The target is a DUF1573 domain-containing protein from Odoribacteraceae: MYKIILSLLCILGYSCTAPKPDLVLSTSIYDFGILETNHIYKGAVIIKNAGKGVLKIQAVDPDCSCTDVSVTKKELSAGDTCLLKFIYNTHLKSGKYENYICITANTDSLVHILQINSLVDL

The starting binder is an antibody Fv: VH: EVQLVQSGAEVKKPGDSLKISCKGSGYTFIYYSIGWVRQKPGKGLEWMGIINTYRGDTRYSPSSLGQVSISVDKSISTAYLQWSSLKASDTAMYYCARISGWSGGYLNAEPIAYWGQGTLVTVSS VL: QSVLTQPPSVSAAPGQKVTISCSGSNSLIFYAEISWYQQLPETAPKLLIYEDDKRASGIPDRFSGSKSGTSATLGITGLQTGDEADYYCGTIDVALQQIVFGTGTKVTVL

The predicted pose of the binder on its target:
Amino acid sequence: MYKIILSLLCILGYSCTAPKPDLVLSTSIYDFGILETNHIYKGAVIIKNAGKGVLKIQAVDPDCSCTDVSVTKKELSAGDTCLLKFIYNTHLKSGKYENYICITANTDSLVHILQINSLVDL
Amino acid sequence: EVQLVQSGAEVKKPGDSLKISCKGSGYTFIYYSIGWVRQKPGKGLEWMGIINTYRGDTRYSPSSLGQVSISVDKSISTAYLQWSSLKASDTAMYYCARISGWSGGYLNAEPIAYWGQGTLVTVSS
Amino acid sequence: QSVLTQPPSVSAAPGQKVTISCSGSNSLIFYAEISWYQQLPETAPKLLIYEDDKRASGIPDRFSGSKSGTSATLGITGLQTGDEADYYCGTIDVALQQIVFGTGTKVTVL
Repeated sequence: MYKIILSLLCILGYSCTAPKPDLVLSTSIYDFGILETNHIYKGAVIIKNAGKGVLKIQAVDPDCSCTDVSVTKKELSAGDTCLLKFIYNTHLKSGKYENYICITANTDSLVHILQINSLVDL
Repeated sequence: EVQLVQSGAEVKKPGDSLKISCKGSGYTFIYYSIGWVRQKPGKGLEWMGIINTYRGDTRYSPSSLGQVSISVDKSISTAYLQWSSLKASDTAMYYCARISGWSGGYLNAEPIAYWGQGTLVTVSS
Repeated sequence: QSVLTQPPSVSAAPGQKVTISCSGSNSLIFYAEISWYQQLPETAPKLLIYEDDKRASGIPDRFSGSKSGTSATLGITGLQTGDEADYYCGTIDVALQQIVFGTGTKVTVL
């Protein structure tokens, strides 16, 4: 009787929801600044799982064939980090550019956006 | 050819001010940032900081912040490293380096392919 | 921790092989790209290796880079007296936005 009551109190004090991941980018805007045309530039930002659940990165998709993107881990334990790495090719570019990387994950907000800025061939 | 040419060696006393220079040639100066690297006698290479040559914004290493000033005169393709009051511990070789693609605190992963020849600064009483 | 640790010195006879280790955190080594620099006496550093294992222009194939886990390695085969120099690894700490150099290794040719 006493042990059953104590177990019920522990259950009532428990969160009934599954732990949730929370994807946080070190920045939502990456600014390359002034770049030469017909060059390759590398950048990276940090992805952090600020949540309590396991973060699963399902896809990373650039808006342009000019950008190649990868992550160093696809699954992050609570509090863990990884790098979102990208290679930006300025081939035949001239002027101001805003490019986007879409990150799809198992979060309540399914999609996360990194904006990449450059001013090419000033 | 890409060149970074630094000002000549300096012999100074503690408390003196000093401004050393790094002139870039053979490339479009405003397309690249200039970084500074210190090497104290018998020690390794130590990153000091960087300047965006078009905008003039800077980022300093923790050991350099508040100790030196990095500046640029883009009209003559020249970056500077400056002390208001030298210490004996500032005795070192100082190198400038060309850094690709930096703007506003985001370094990329490019290697340092172009270095200045170095400026030896000696601070002694 | 933004430290890249190297052995203080290594030595070998001419024609032999030396290896120089560079150790650090996952964020400095495993997830980042490592460069290697040679500094001959009284000269500026010279880029040897970039992107972990790619030789810079004009660098002989006696110089090689590799990386495993939290350790990067510079290899020098066919050691020559002209290889007597200080060697540094380098990378970018993305979190701190700083360039980080290794502690340096003196290569002595016996």

Binder residues carry H: (heavy chain) or L: (light chain), and target residues have no prefix. Numbering is sequential along each chain. The site spans strands and loops, with nonpolar patches at Ile34/Leu122 and Ala44/Ile46/Leu83, aromatic Tyr30, and charged Glu36 and Lys42.

All structures and binding changes here are predictions, not measurements. Each mutant is built on and compared with the baseline, the best design so far, and its swaps carry forward only if it does better.

## Mutant 1

Problem: H:Tyr31 rests against Ile34, Glu36 and Asp121 and hydrogen-bonds to the Leu122 backbone. Does asparagine in its place sacrifice binding strength?

Solution: Yes, much predicted strength is sacrificed, and no reliable pose emerges. Asparagine is probably too short to span these partners.

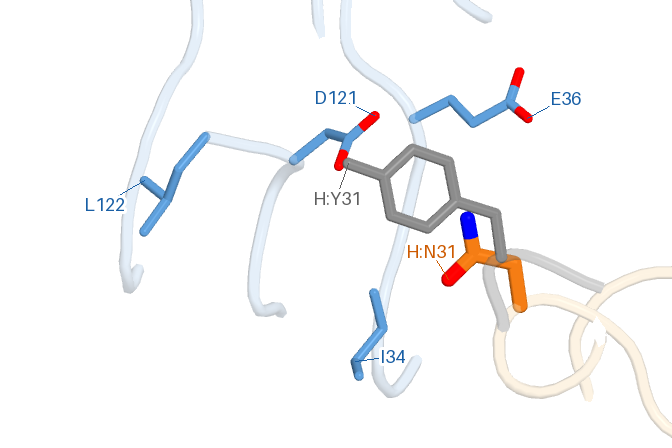
Asparagine (orange) replaces H:Tyr31 (gray) near the target's Ile34, Glu36, Asp121 and Leu122 (blue). Throughout, dashed lines are the polar contacts of just the one model drawn; some don't hold up in repeat predictions, and the text doesn't count them.

## Mutant 2

Problem: H:Tyr106 lies against Thr27 and Tyr30, hydrogen-bonding to the threonine. Determine whether binding rises with leucine in its place.

Solution: No, predicted binding falls. The new contacts are uncertain, but leucine lacks both ring and hydroxyl, and either may matter.

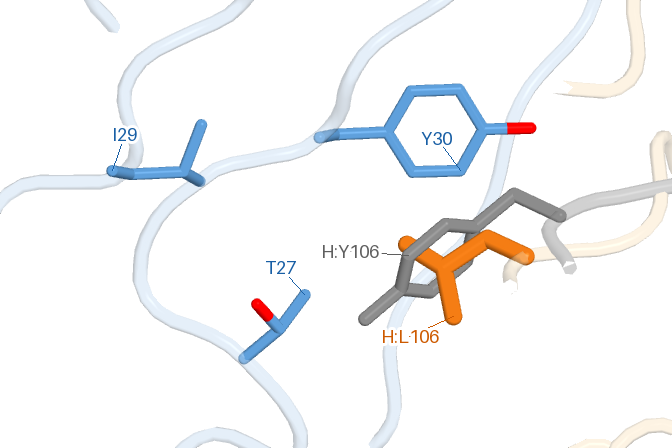
Leucine replaces H:Tyr106 near Thr27 and Tyr30.

## Mutant 3

Problem: H:Tyr32 hydrogen-bonds to Glu36, while L:Tyr31 touches Thr72, Lys73, Leu83 and Lys85. Explain what leucine in place of H:Tyr32 and valine in place of L:Tyr31 do to binding.

Solution: They severely impair modelled binding and leave the pose unresolved. Leucine cannot keep the Glu36 bond, though either swap could be responsible.

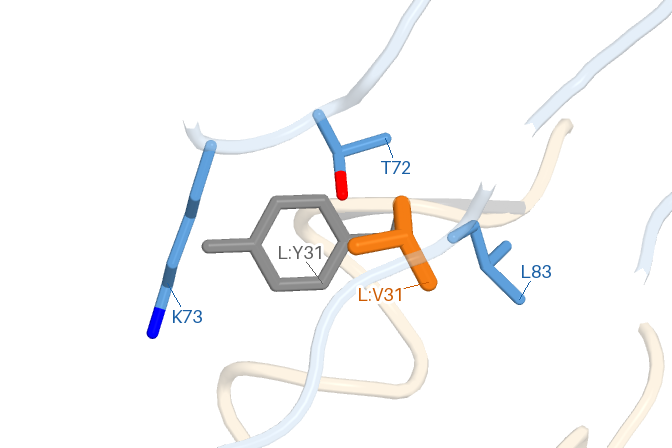
Valine replaces L:Tyr31 near Thr72, Lys73 and Leu83.

## Mutant 4

Problem: Take threonine in place of H:Tyr31, which covers Ile34, and aspartate in place of H:Ser103, which touches Phe32. Does this weaken binding?

Solution: Yes, predicted binding weakens greatly, with no trustworthy structure. Judging by mutant 1, losing the tyrosine may suffice.

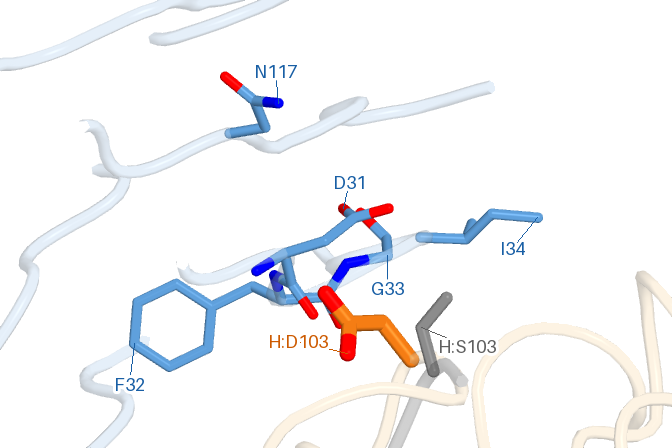
Aspartate replaces H:Ser103 near Asp31 and Phe32, overlaid on the baseline pose.

## Mutant 5

Problem: H:Tyr54 contacts Ile34 and Leu122, and H:Tyr106 contacts Thr27 and Tyr30. True or false: lysine and alanine in their respective places make a weaker binder.

Solution: True, it is predicted to be far weaker. Its placement is uncertain, but removing two rings plausibly strips away packing surface.

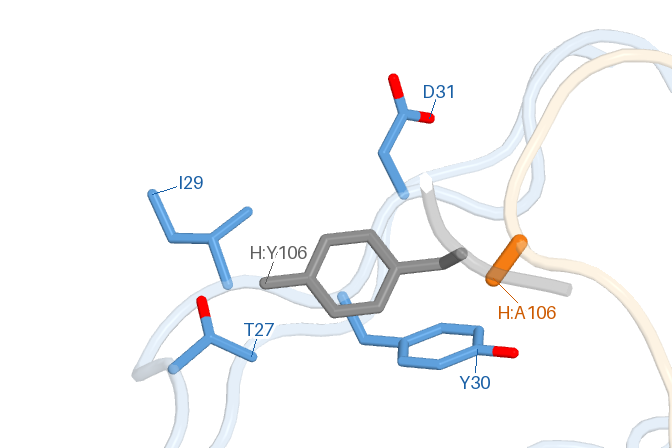
Alanine replaces H:Tyr106 near Thr27 and Tyr30.

## Mutant 6

Problem: H:Glu110 grazes Ile40 and Tyr41, and L:Asp52 has no lasting target contact. Would tyrosine in place of H:Glu110 and asparagine in place of L:Asp52 disrupt binding?

Solution: Yes, computed binding is badly disrupted, and the pose is unclear. Two negative charges disappear, but the sparse contacts do not explain the loss.

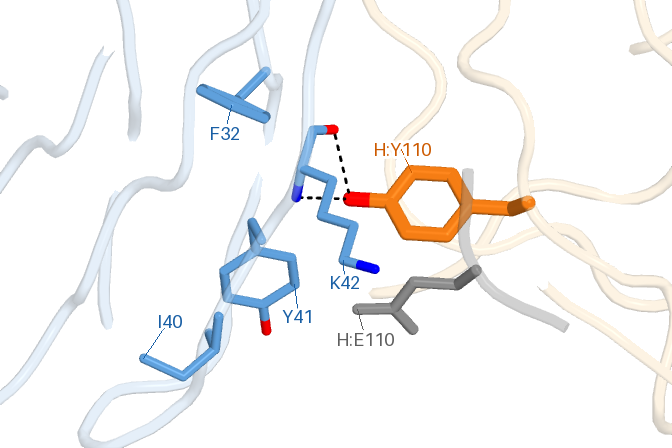
Tyrosine replaces H:Glu110 near Ile40, Tyr41 and Lys42.

## Mutant 7

Problem: H:Asn108 brushes Tyr30 and Lys42, while L:Val94 nestles against Ala44, Ile46 and Leu83. Do histidine and serine in their respective places sacrifice binding strength?

Solution: Yes, predicted strength drops steeply, without a dependable pose. Polar serine probably suits the nonpolar patch poorly, though histidine may contribute.

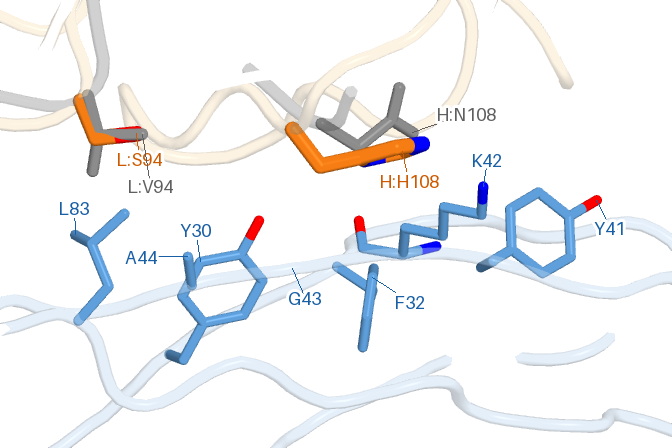
Histidine replaces H:Asn108 and serine replaces L:Val94, shown with Tyr30, Lys42, Ala44 and Leu83.

## Mutant 8

Problem: Determine whether binding rises with histidine in place of H:Tyr31, the partner of Ile34, Glu36, Asp121 and Leu122.

Solution: No, modelled binding falls sharply, and contacts cannot be assigned. A smaller ring seems insufficient, perhaps because it lacks tyrosine's reach to the Leu122 backbone.

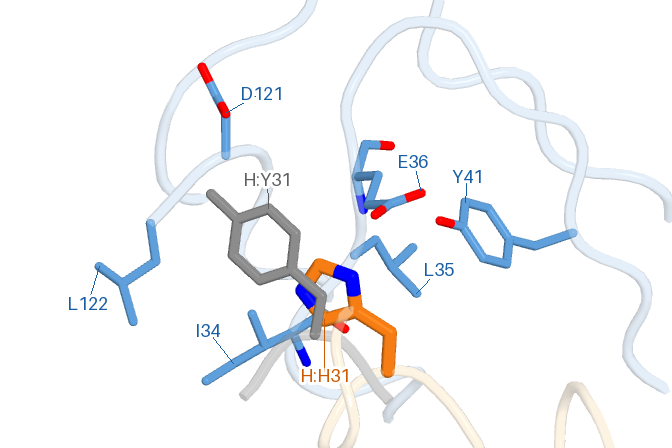
Histidine replaces H:Tyr31 near Ile34, Glu36 and Leu122.

## Mutant 9

Problem: H:Tyr54 meets Ile34 and Leu122, and H:Ser103 meets Phe32. Explain what tryptophan and glutamate in their respective places do to binding.

Solution: They impair predicted binding. The geometry is doubtful, but both side chains grow, so either might crowd the interface.

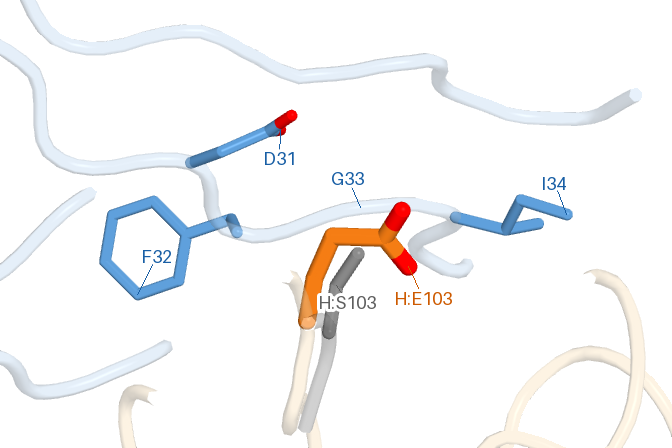
Glutamate replaces H:Ser103 near Asp31 and Phe32.

## Mutant 10

Problem: Consider methionine in place of H:Tyr54, which leans on Ile34 and Leu122, and valine in place of H:Leu107, which skims Tyr30. Does this weaken binding?

Solution: Yes, computed binding is much weaker, with no settled pose. Flexible methionine may substitute poorly for a flat ring, although valine's effect is not separated.

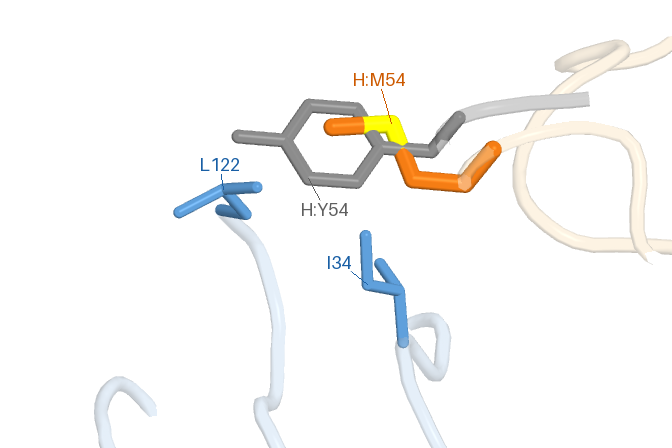
Methionine replaces H:Tyr54 near Ile34 and Leu122.

## Mutant 11

Problem: L:Glu33 and L:Glu51 both form salt bridges with Lys42. True or false: aspartate in place of L:Glu33 and glutamine in place of L:Glu51 make a weaker binder.

Solution: True, predicted binding is far weaker, and no credible arrangement appears. Aspartate shortens one side chain and glutamine neutralizes the other, so either bridge could suffer.

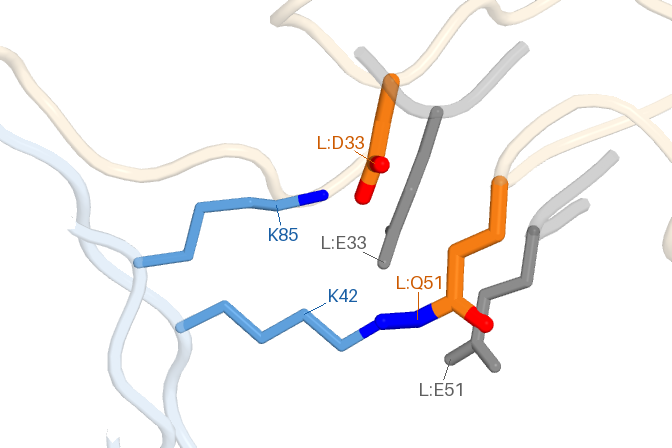
Aspartate replaces L:Glu33 and glutamine replaces L:Glu51, shown with Lys42 and Lys85.

## Mutant 12

Problem: H:Tyr106 engages Thr27 and Tyr30, and L:Glu33 pairs with Lys42. Would valine and aspartate in their respective places disrupt binding?

Solution: Yes, modelled binding is heavily disrupted. The contacts are unresolved, but either shorter side chain may fail to reach its partners.

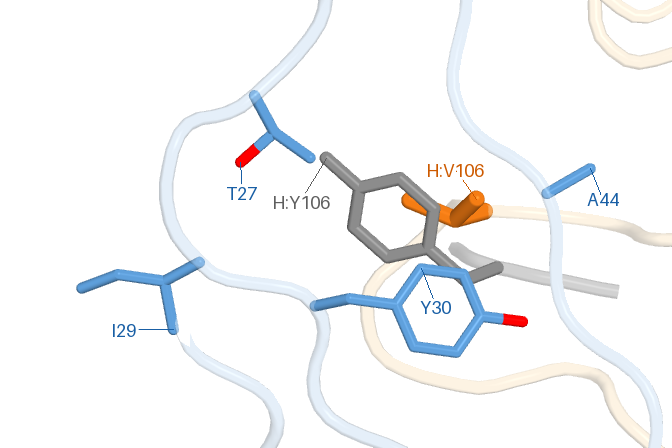
Valine replaces H:Tyr106 near Thr27 and Tyr30.

## Mutant 13

Problem: H:Glu110 scarcely reaches Ile40 and Tyr41, while L:Glu51 bridges to Lys42. Do arginine and valine in their respective places sacrifice binding strength?

Solution: Yes, the predicted loss is large, and the pose is unreliable. Valine cannot form the salt bridge, and arginine might repel Lys42.

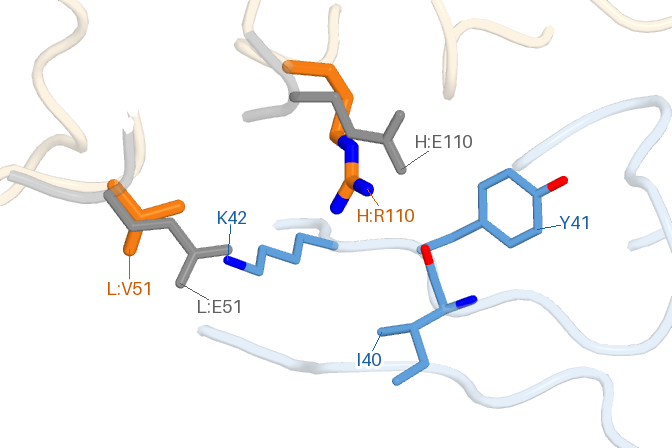
Arginine replaces H:Glu110 and valine replaces L:Glu51, overlaid on the baseline pose with Ile40, Tyr41 and Lys42.

## Mutant 14

Problem: H:Ala109 just grazes Lys42, and L:Ala32 has no consistent target partner. Determine whether binding rises with valine in place of H:Ala109 and proline in place of L:Ala32.

Solution: Yes, predicted binding rises, and this becomes the baseline. H:Val109 presses against Lys42 and L:Pro32 against Leu83, although L:Tyr31 leaves Lys73. Either swap may help by filling spare room, and proline may also stiffen its loop.

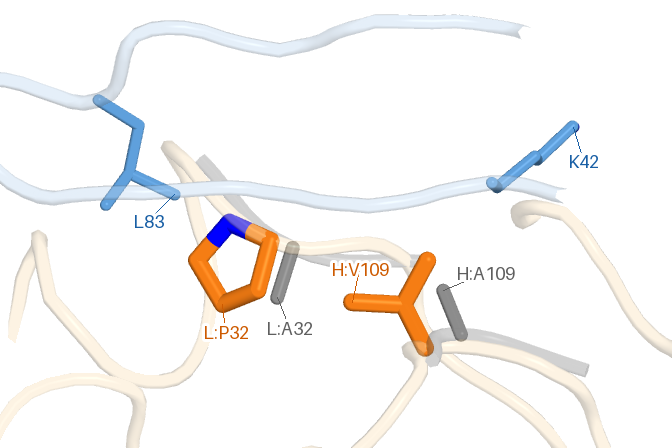
Valine replaces H:Ala109 and proline replaces L:Ala32, shown with Lys42 and Leu83.

## Mutant 15

Problem: H:Leu107 skims Tyr30, while L:Tyr31 touches Thr72 and Leu83 and hydrogen-bonds through its backbone to Lys85. Explain what phenylalanine in place of each does to binding.

Solution: The pair greatly enhances predicted binding and joins the baseline. The H:Phe107 backbone hydrogen-bonds to Tyr30, while L:Phe31 only brushes Leu83. H:Asn108 now hydrogen-bonds to Tyr30 and touches Phe32, and H:Val109 bonds with Lys42 backbone to backbone. The gain plausibly reflects better seating of this heavy-chain loop, though neither swap can be credited alone.

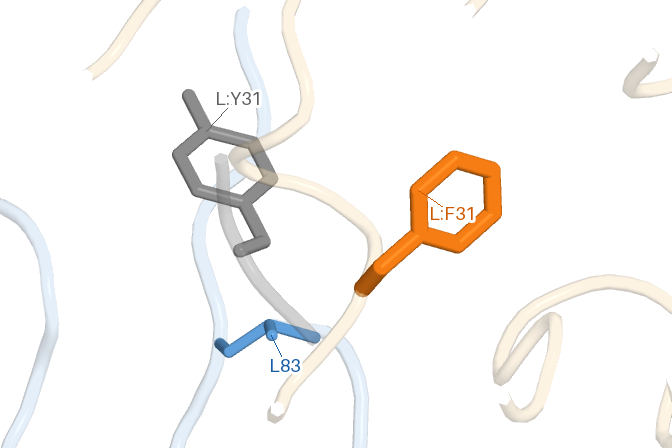
Phenylalanine replaces L:Tyr31 near Leu83, with the old binder overlaid on the new pose.

## Mutant 16

Problem: H:Tyr54 covers Ile34 and Leu122, while H:Asn108 bonds to Tyr30 and touches Phe32. Do valine in place of H:Tyr54 and tryptophan in place of H:Asn108 weaken binding?

Solution: Yes, computed binding weakens greatly, and the pose shifts. H:Val54 keeps Ile34 but loses Leu122. H:Trp108 spreads over Lys42, Gly43, Ala44 and Lys85, its backbone bonding to Tyr30. Other contacts form with Ser26 and Leu35, but H:Tyr106 loses its packing against Tyr30 and H:Phe107 its bond there. Tryptophan's bulk may unseat the loop, and the smaller valine may add to the cost.

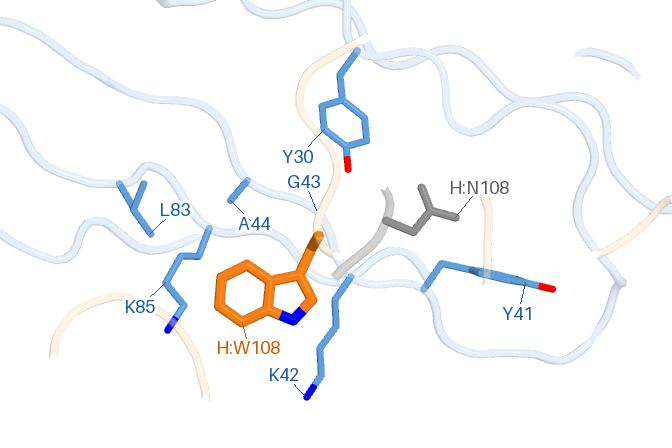
Tryptophan replaces H:Asn108 near Tyr30, Lys42, Ala44 and Lys85.

## Mutant 17

Problem: L:Ile29 makes only glancing contact with Leu83. True or false: glutamate in its place makes a weaker binder.

Solution: False, it is predicted to bind more strongly, and the swap is kept. L:Glu29 hydrogen-bonds to Thr81. That bond apparently outweighs both the nearby like charge of Asp80 and some lost packing between H:Tyr31 and Leu122.

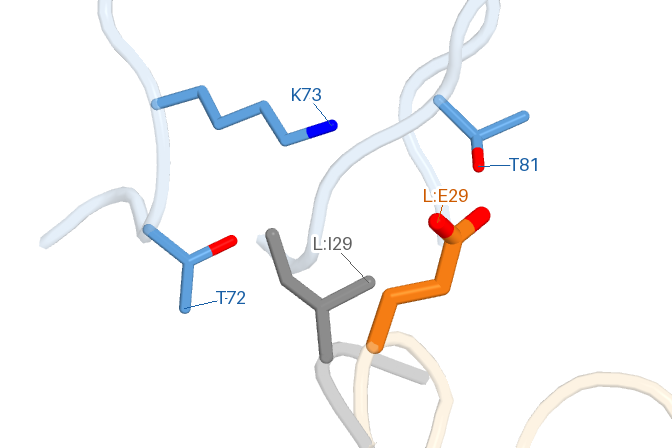
Glutamate replaces L:Ile29 near Thr72, Lys73 and Thr81.

## What the target wants

The best design is mutant 17, which carries H:Phe107, H:Val109, L:Glu29, L:Phe31 and L:Pro32 and is predicted to bind far better than the start: VH: EVQLVQSGAEVKKPGDSLKISCKGSGYTFIYYSIGWVRQKPGKGLEWMGIINTYRGDTRYSPSSLGQVSISVDKSISTAYLQWSSLKASDTAMYYCARISGWSGGYFNVEPIAYWGQGTLVTVSS VL: QSVLTQPPSVSAAPGQKVTISCSGSNSLEFFPEISWYQQLPETAPKLLIYEDDKRASGIPDRFSGSKSGTSATLGITGLQTGDEADYYCGTIDVALQQIVFGTGTKVTVL

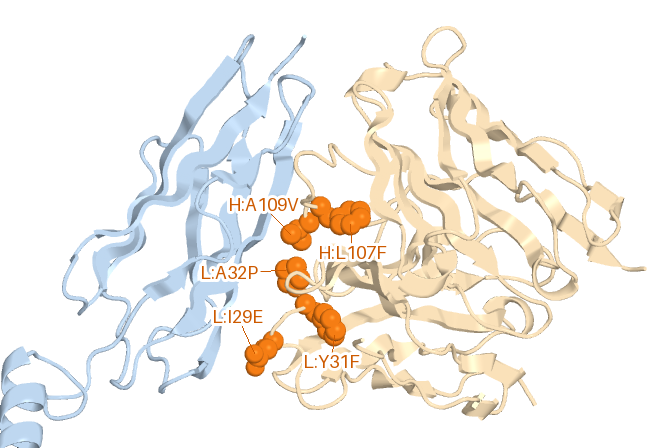
The final complex shows the target in pale blue, the binder in pale orange and the changed side chains as orange spheres.

The predictions favor keeping H:Tyr31 across Ile34, Glu36 and Leu122, and H:Tyr106 against Thr27 and Tyr30. Paired swaps suggest, less directly, keeping H:Tyr32 at Glu36, H:Tyr54 on Ile34 and Leu122, nonpolar L:Val94 on the Leu83 patch, and acidic L:Glu33 and L:Glu51 around Lys42.

They also favor building up weak contacts: compact nonpolar H:Val109 with L:Pro32, aromatic H:Phe107 with L:Phe31, and a hydrogen-bond acceptor, L:Glu29, for Thr81. Small, polar H:Ser103 and H:Asn108 supply hydrogen bonds to Asp31 and Tyr30.

They disfavor designs that shrink the heavy chain's interface tyrosines, shorten or remove the acids near Lys42, or enlarge H:Ser103 or H:Asn108.